The target was a DUF5640 domain-containing protein.

Target sequence: MKQFYLLAIVATLITACDGLKAIPSEKKSYIGTWQGEYMAITITSDAKINYKYKKDTVSKTIQAPIFEFIGNDFKVSVSGLNTVFVVSKVPYFEDGVWKMVIDDQLVIRKNALYL

Starting binder sequence: QHSNYPIIIRINIYESGLPPIILPLTPEQLEELAEEVERKTGLKRKKPPPKNNPADFLVDYFKKLIEKQGYKDYEIEETITQ

Computed backbone of the complex, before any changes:
């Protein structure tokens, strides 16, 4: 009883201090569905991701909230397990489409006209 | 659908005729398994990461292990879901 209450208080304090509820205004350009050769990532306005990766024999799926931005990069967290997505080139407009470089992959934003 | 195991590593070695190997893990179990692999094999997780979570380390280890045994027709799936 007392141990559960103490753990619940700690968990509440961690969540209250660290979780993002929305993409910061200066990172609004990150929002969207991005497609590269080996990955796709959807970043939503409520600061969640849906990431899929497939190369050779390995596939990877991450569905998680964004914990924080670290400069241009962002960290996602699931129960303390952290994964950092490195954004070496922030969203930019080129050749009629929005692009960025994330995890060393060039990705292109798909039109989300129907959202 | 949530689960008590936010990390799942699934290994299918199609050539083996065996059923899929499914490792449902908590973050604590994932870290413990990665540490055990490092201790037993002498392998080290890459530093500094951009990505250095224990699941990626284990997937890379399993890939090397399967290929060392001569298998080519396999898949490893890593799923991390809140």
């Amino acid at each position: 009883m007392k141990q559960f209450y103490l753990l619940a208080i700690v968990a509440t304090l961690i969540t209250a201090c660290d979780g993002l509820k929305a993409i910061p205004s200066e990172k609004k350009s990150y929002i969207g569905t991005w497609q590269g050769e080996y990955m796709a990532i959807t970043i939503t306005s409520d600061a969640k991701i849906n990431y899929k990766y497939k190369k050779d024999t390995v596939s990877k799926t991450i569905q998680a909230p964004i914990f924080e931005f670290i400069g241009n990069d962002f960290k996602v967290s699931v129960s303390g397990l952290n994964t950092v997505f490195v954004v070496s080139k922030v969203p930019y407009f080129e050749d009629g489409v929005w692009k960025m470089v994330i995890d060393d992959q060039l990705v292109i934003r798909k039109n989300a006209l129907y959202l | 659908q949530h689960s008590n195991y936010p990390i799942i590593i699934r290994i299918n070695i199609y050539e083996s005729g065996l059923p899929p190997i499914i490792l449902p893990l908590t973050p604590e179990q994932l870290e413990e398994l990665a540490e055990e692999v490092e201790r037993k094999t002498g392998l080290k997780r890459k530093k500094p990461p951009p990505k250095n979570n224990p699941a990626d380390f284990l997937v890379d280890y399993f890939k090397k292990l399967i290929e060392k045994q001569g298998y080519k027709d396999y898949e490893i799936e890593e799923t991390i879901t809140q």

All structures and changes in binding described here were predicted by computation, and none was confirmed by measurement.

## Variant 1: position 63

Replacing lysine 63 with glutamine, in the binder's second helix, left predicted binding essentially unchanged. The lysine had only grazed target Thr57 and Val58, whereas the glutamine hydrogen-bonded to Thr57. The new bond brought no net benefit, perhaps because water can satisfy such polar groups equally well. The starting design remained the baseline.

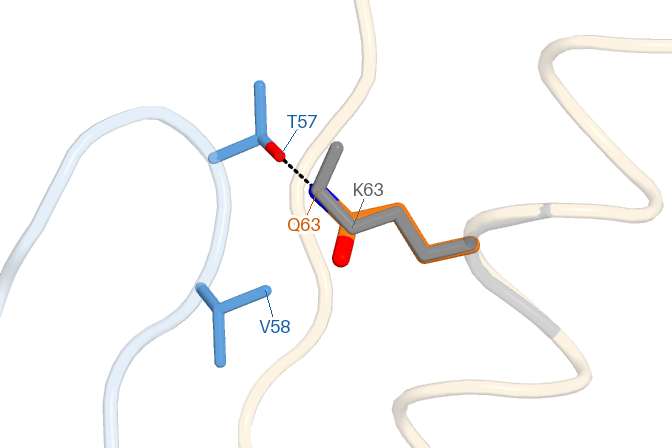
Lysine 63 to glutamine near target Thr57 and Val58, with the old side chain in gray, the new one in orange and target residues in blue. Each close-up shows one of several predicted models, with close polar atoms joined by dashes; the text goes by what most predictions agree on, which may be fewer bonds.

## Variant 2: positions 30 and 76

Leucine 30 to methionine, together with isoleucine 76 to threonine, scored far below the baseline. Leu30, in the binder's first helix, had rested against target Leu81, while Ile76, in its third strand, had made backbone hydrogen bonds with target Thr57 and Ser59. The variant could not be placed reliably on the target, so neither replacement could be singled out. Both were discarded.

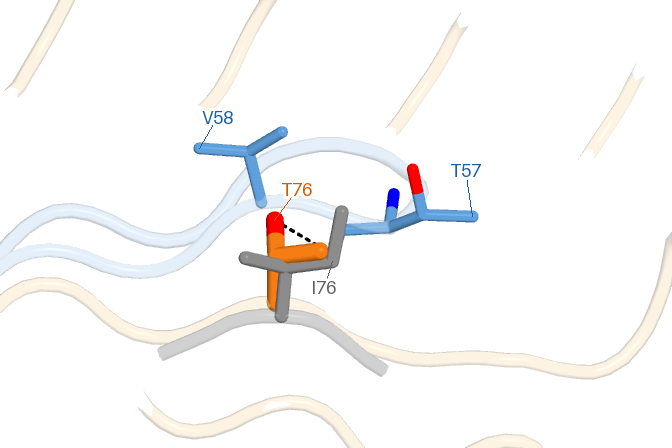
Isoleucine 76 to threonine, with target Thr57 and Val58.

## Variant 3: positions 27 and 74

With proline 27 changed to alanine and tyrosine 74 to phenylalanine, the binder was predicted to bind more tightly. In the first helix, Ala27 kept the proline's contact with target Ser79. In the third strand, Phe74 still lay against target Thr57, although the tyrosine's hydrogen bond to it was gone. That bond was evidently dispensable, but the contacts did not explain the gain or show which replacement supplied it. Both entered the new baseline.

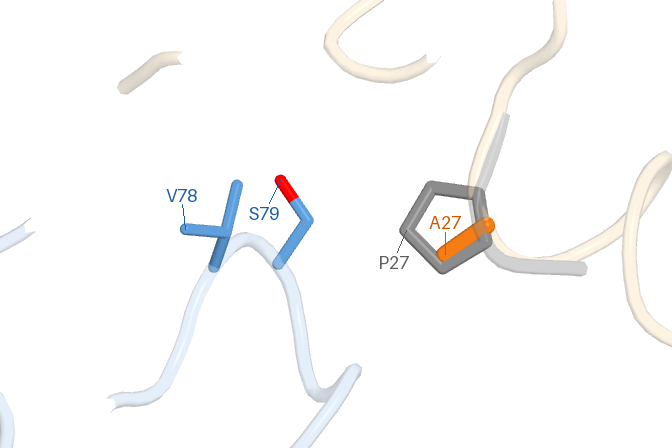
Proline 27 to alanine, with target Val78 and Ser79.

## Variant 4: position 76

Isoleucine 76 to methionine scored below the baseline and was dropped. The backbone hydrogen bonds to target Thr57 and Ser59 persisted, with a further one to Ser59, so lost bonds were not the explanation. Isoleucine branches at its beta carbon and favors an extended strand, which the more flexible methionine may have supported less well.

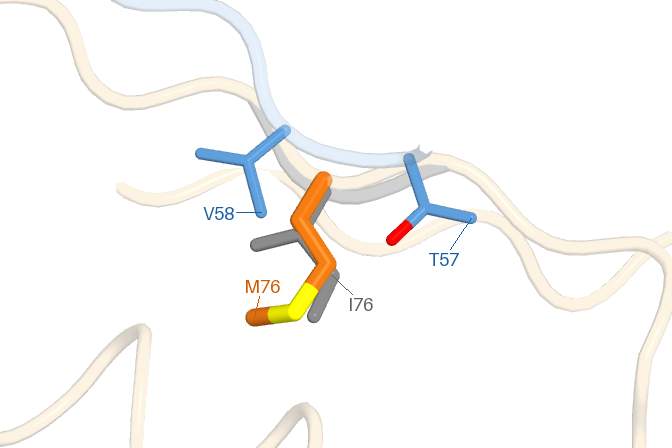
Isoleucine 76 to methionine, with target Thr57 and Val58.

## Variant 5: position 30

Changing leucine 30 to glutamate weakened predicted binding. The leucine's nonpolar contact with target Leu81 disappeared, and the glutamate found no lasting partner. Elsewhere, binder Pro6 gained contact with target Ser79, but binder Lys51 lost its salt bridge to target Asp103. A carboxylate was probably a poor neighbor for the hydrophobic target leucine, and Leu30 was retained.

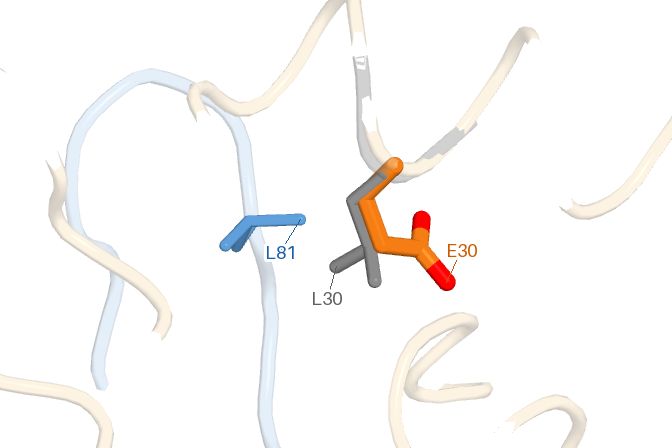
Leucine 30 to glutamate, with target Leu81.

## Variant 6: position 56

The variant carrying aspartate 56 to glutamine was predicted to bind more weakly. Asp56, in the binder's second helix, had formed a salt bridge with target Lys60. Glutamine still hydrogen-bonded to that lysine, but a neutral amide could not complement its positive charge. The charge itself therefore seemed to matter, and the aspartate stayed.

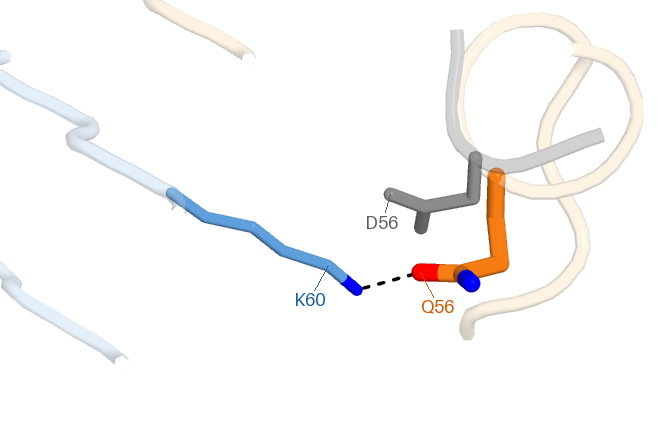
Aspartate 56 to glutamine, with target Lys60.

## Variant 7: positions 64 and 76

Combining lysine 64 to glutamate with isoleucine 76 to methionine put the score far below the baseline. Met76 made the same backbone bonds as in variant 4, and binder position 64, in the second helix, had no persistent target contact with either side chain. The loss exceeded that from methionine alone, suggesting an added cost from the charge reversal that direct contacts did not explain. Neither replacement was kept.

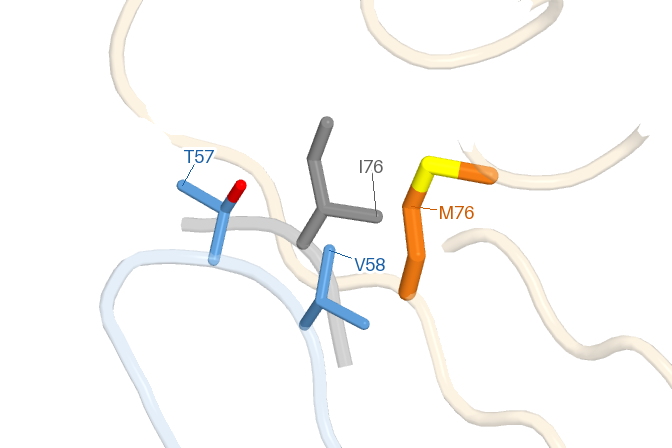
Isoleucine 76 to methionine, with target Thr57 and Val58.

## Variant 8: positions 77 and 78

Glutamate 77 to isoleucine and glutamate 78 to aspartate, neighbors in the third strand, together scored below the baseline. Position 77 only brushed target Ser59 before and after. Asp78 preserved the backbone bonds to target Ser59 and Thr61 and still touched target Lys60, but lost the glutamate's salt bridge to it. The shorter side chain may have lacked the reach, although the paired change left this uncertain. The baseline stood.

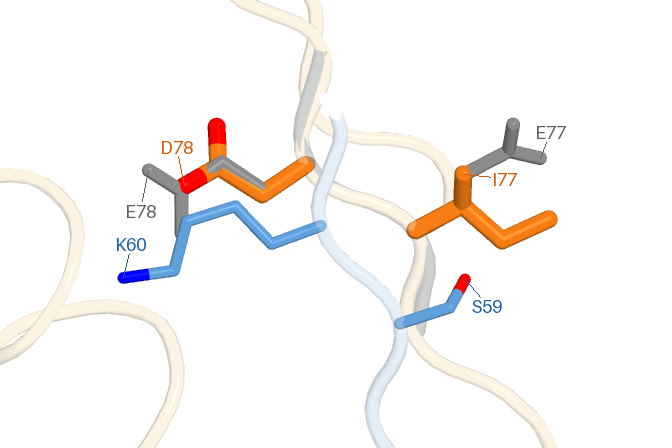
Glutamate 77 to isoleucine and glutamate 78 to aspartate, with target Ser59 and Lys60.

## Variant 9: position 78

Replacing glutamate 78 with tyrosine gave a binder predicted to bind far more tightly. Tyr78 kept the backbone bonds to target Ser59 and Thr61 and gave up the salt bridge, but lay against both Lys60 and Ile62 of the target. Binder Pro49 also gained contact with target Val86, and binder Glu77 with target Ser59.

An aromatic ring can cover both the hydrocarbon stem of a lysine and a nearby isoleucine, and this broader nonpolar contact plausibly outweighed the lost charge pair. The variant became the baseline.

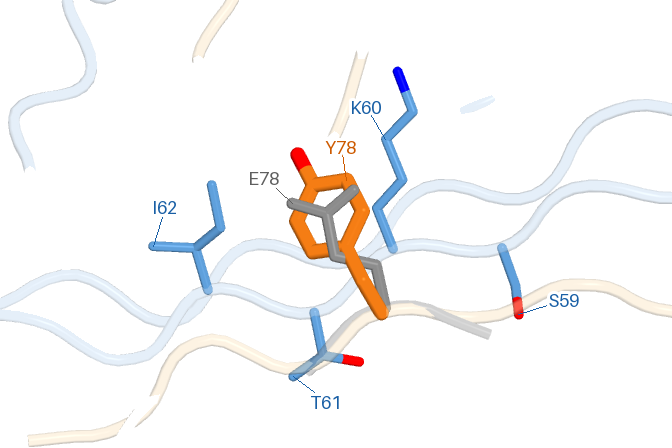
Glutamate 78 to tyrosine, with target Ser59, Lys60, Thr61 and Ile62.

## Variant 10: positions 2 and 76

Histidine 2 to serine, paired with isoleucine 76 to methionine, scored below the baseline and was set aside. Neither residue at binder position 2, in a loop, engaged the target consistently, and Met76 kept the backbone bonds to target Thr57 and Ser59. However, binder Pro49 lost contact with target Val86, and binder Glu75 lost its salt bridge to target Lys54. The result agreed with the earlier cost of methionine, leaving the serine's effect unknown.

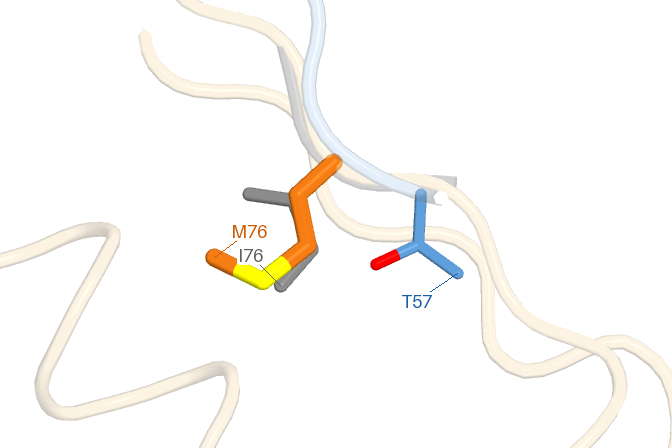
Isoleucine 76 to methionine, with target Thr57.

## Variant 11: positions 56 and 78

Much weaker binding was predicted when aspartate 56 was changed to methionine and tyrosine 78 to histidine. No dependable bound arrangement emerged, so the new contacts could not be described. Both original residues had engaged target Lys60, one by charge and the other through its ring. Disturbing them together may have undermined that part of the interface, and both were retained.

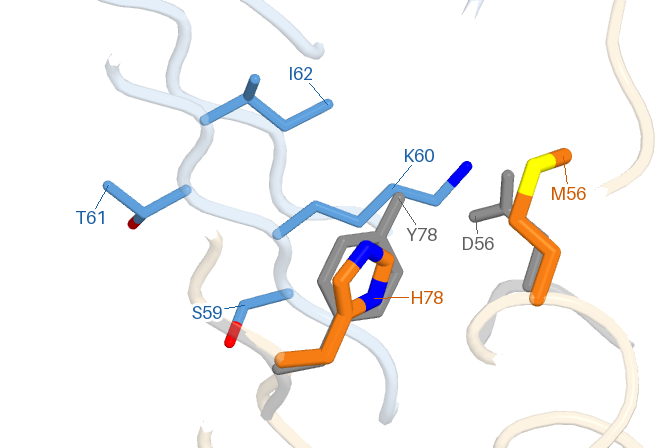
Aspartate 56 to methionine and tyrosine 78 to histidine, with target Ser59, Lys60, Thr61 and Ile62.

## Variant 12: position 77

Glutamate 77 to isoleucine, now alone, scored about level with the baseline and was not adopted. Isoleucine touched target Ser59 as glutamate had, while binder Pro49 lost its contact with target Val86. This tolerance pointed to Asp78 as the likelier cause of the loss in variant 8, although the baseline had since changed.

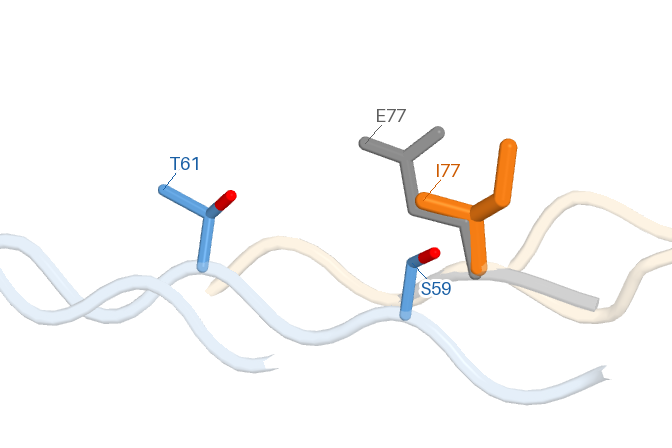
Glutamate 77 to isoleucine, with target Ser59 and Thr61.

## Variant 13: positions 63 and 77

A variant with lysine 63 changed to arginine and glutamate 77 to tryptophan was predicted to bind more weakly. Lys63 had rested against target Val58 in this baseline, but arginine only skimmed it and neighboring Thr57. Trp77 kept the contact with target Ser59 and found no new partner for its large ring. Either the looser helix contact or the added bulk could have been responsible, and neither replacement was carried forward.

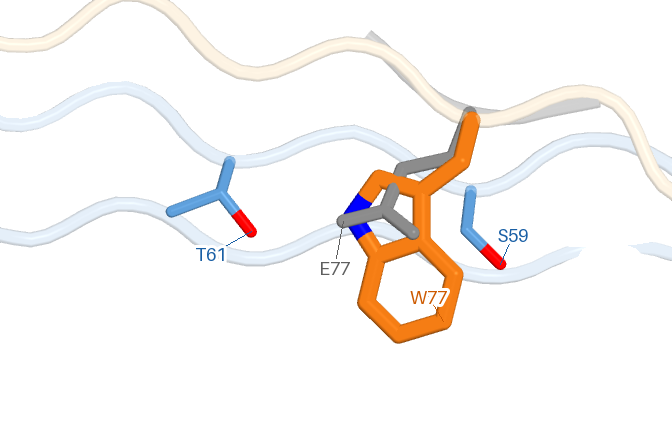
Glutamate 77 to tryptophan, with target Ser59 and Thr61.

## Variant 14: position 80

Shortening isoleucine 80 to alanine made little difference to predicted binding. This third-strand position kept its backbone bonds to target Thr61 and Gln63 and its contact with target Val78, but no longer reached target Ile62 or Leu81. Binder Pro49, Glu77 and Thr79 also lost contacts.

Meanwhile, binder Ala27 met target Leu81, and binder Lys51 and Gln82 hydrogen-bonded to the backbone of target Val84 and Ser79, respectively. These adjustments may have offset the losses. The baseline kept Ile80.

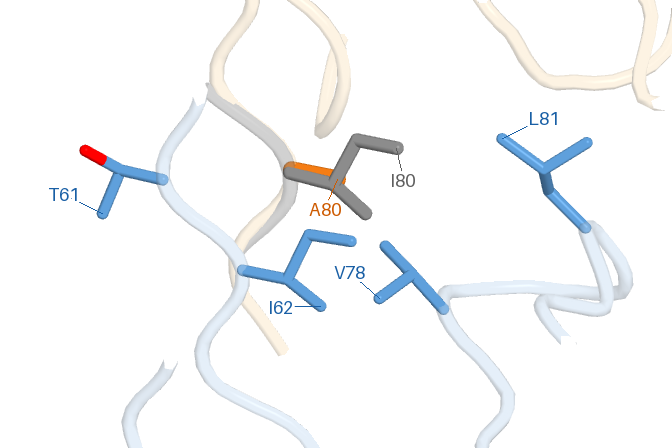
Isoleucine 80 to alanine, with target Thr61, Ile62, Val78 and Leu81.

## Variant 15: positions 75 and 80

Glutamate 75 to serine, combined with isoleucine 80 to leucine, scored below the baseline. Ser75, in the third strand, lost the salt bridge to target Lys54 and only grazed target Thr57. Leu80 kept its backbone bonds and touched target Ile62 and Val78, but no longer Leu81. Binder Ala27 reached that target leucine, while binder Pro6, Pro49 and Glu77 lost contacts. The cost could not be assigned to either replacement, and both were dropped.

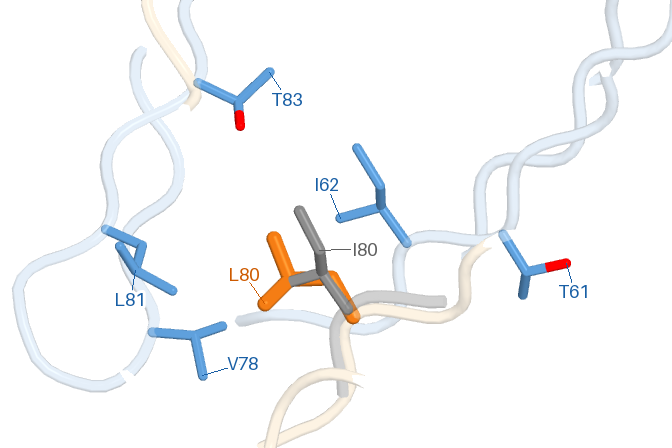
Isoleucine 80 to leucine, with target Thr61, Ile62, Val78, Leu81 and Thr83.

## Variant 16: position 75

Changing glutamate 75 to lysine left the score about the same, and the baseline stood. The salt bridge to target Lys54 vanished, and the new lysine made only slight contact with target Thr57 and Ser59. That bridge apparently contributed little. Its loss alone was therefore unlikely to explain variant 15, where the shape of Leu80 or the serine itself may have mattered more.

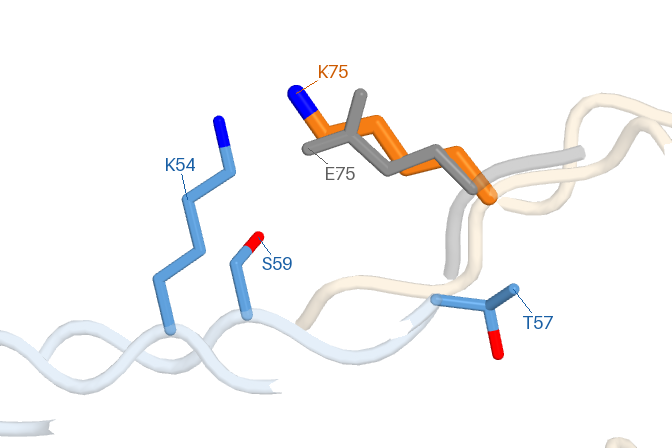
Glutamate 75 to lysine, with target Lys54, Thr57 and Ser59.

## Variant 17: position 51

Lysine 51 to phenylalanine, in a binder loop, scored above the baseline. The lysine had touched target Val84 and formed a salt bridge with target Asp103, whereas the phenylalanine had no lasting target contact. Instead, neighboring binder Asn52 gained hydrogen bonds to the backbone of Val84, including a backbone-to-backbone link. Binder Ala27 also met target Leu81, while binder Pro49 left target Val86.

The benefit therefore appeared indirect, perhaps arising as the loop settled into a position better suited to backbone pairing. This variant became the baseline.

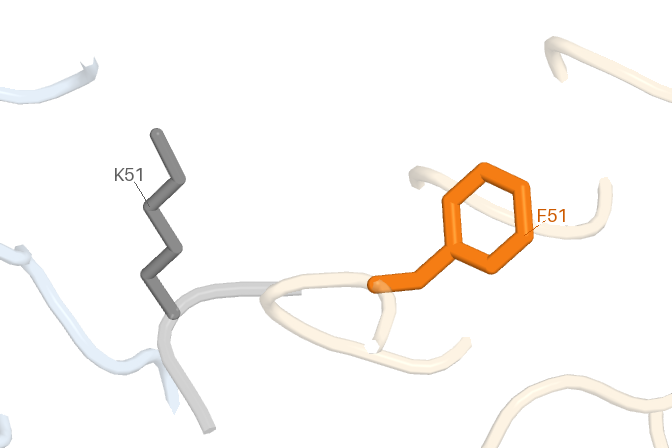
Lysine 51 to phenylalanine, with the old binder laid onto the new pose and no target residue close enough to be drawn.

## Variant 18: position 78

Predicted binding weakened when tyrosine 78 was replaced with valine. Val78 of the binder kept the backbone bonds and the contact with target Lys60, but did not reach target Ile62. Binder Asn52 lost its backbone pairing with target Val84, and binder Glu77 and Thr79 lost contacts along the strand. A nonpolar, strand-favoring residue was apparently insufficient without the ring's reach, so the tyrosine stayed.

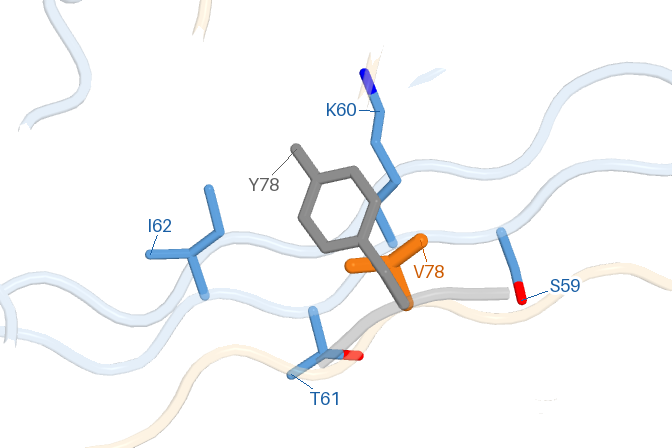
Tyrosine 78 to valine, with target Ser59, Lys60, Thr61 and Ile62.

## Variant 19: position 77

Glutamate 77 to glutamine scored on a par with the baseline and was not kept. Contact with target Ser59 became fainter. As with isoleucine, removing the charge had little effect, suggesting that this side chain contributed only modestly.

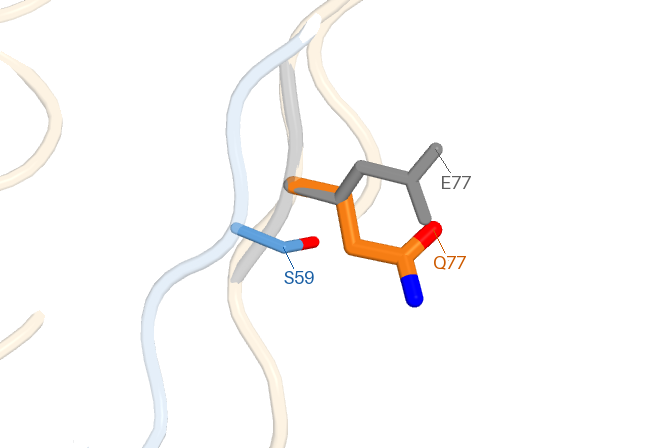
Glutamate 77 to glutamine, with target Ser59.

## The resulting design

The best design was variant 17, which carried proline 27 to alanine, lysine 51 to phenylalanine, tyrosine 74 to phenylalanine and glutamate 78 to tyrosine. It was predicted to bind far more tightly than the starting design, with a confidently modelled interface.

Final binder sequence: QHSNYPIIIRINIYESGLPPIILPLTAEQLEELAEEVERKTGLKRKKPPPFNNPADFLVDYFKKLIEKQGYKDFEIEYTITQ

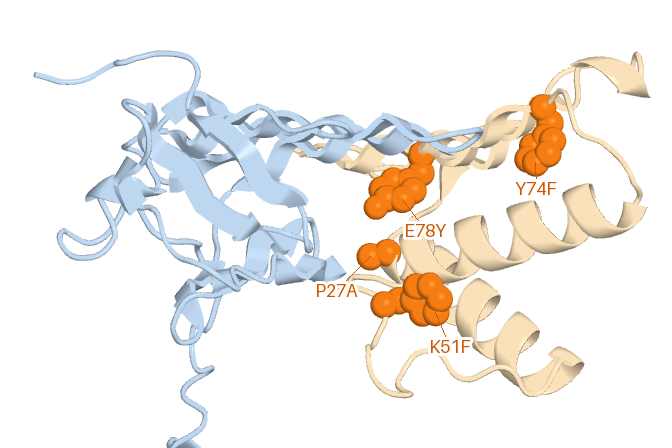
The whole final complex, with the target in pale blue, the binder in pale orange and side chains that differ from the start as orange spheres.

The predictions favored a binder that paired its backbone, through positions 76, 78, 80 and 82, with the target strand from Thr57 to Gln63. Along this pairing they favored isoleucine at 76 and, most clearly, tyrosine at 78, spanning target Lys60 and Ile62. They also favored a negative charge at binder position 56 to meet Lys60, and leucine at 30 against target Leu81. Phe51 seemed to help by letting binder Asn52 bond to the backbone of target Val84, while Ala27 and Phe74 were supported only as a pair.

Binder positions 63, 75, 77 and 80 each tolerated at least one replacement. The changes to avoid, according to the predictions, were methionine at 76, valine in place of tyrosine at 78, glutamate at 30, loss of the charge at 56 and probably glutamate at 64. Among the salt bridges, only that of Asp56 appeared worth protecting, and nonpolar coverage and backbone pairing otherwise seemed the better guides.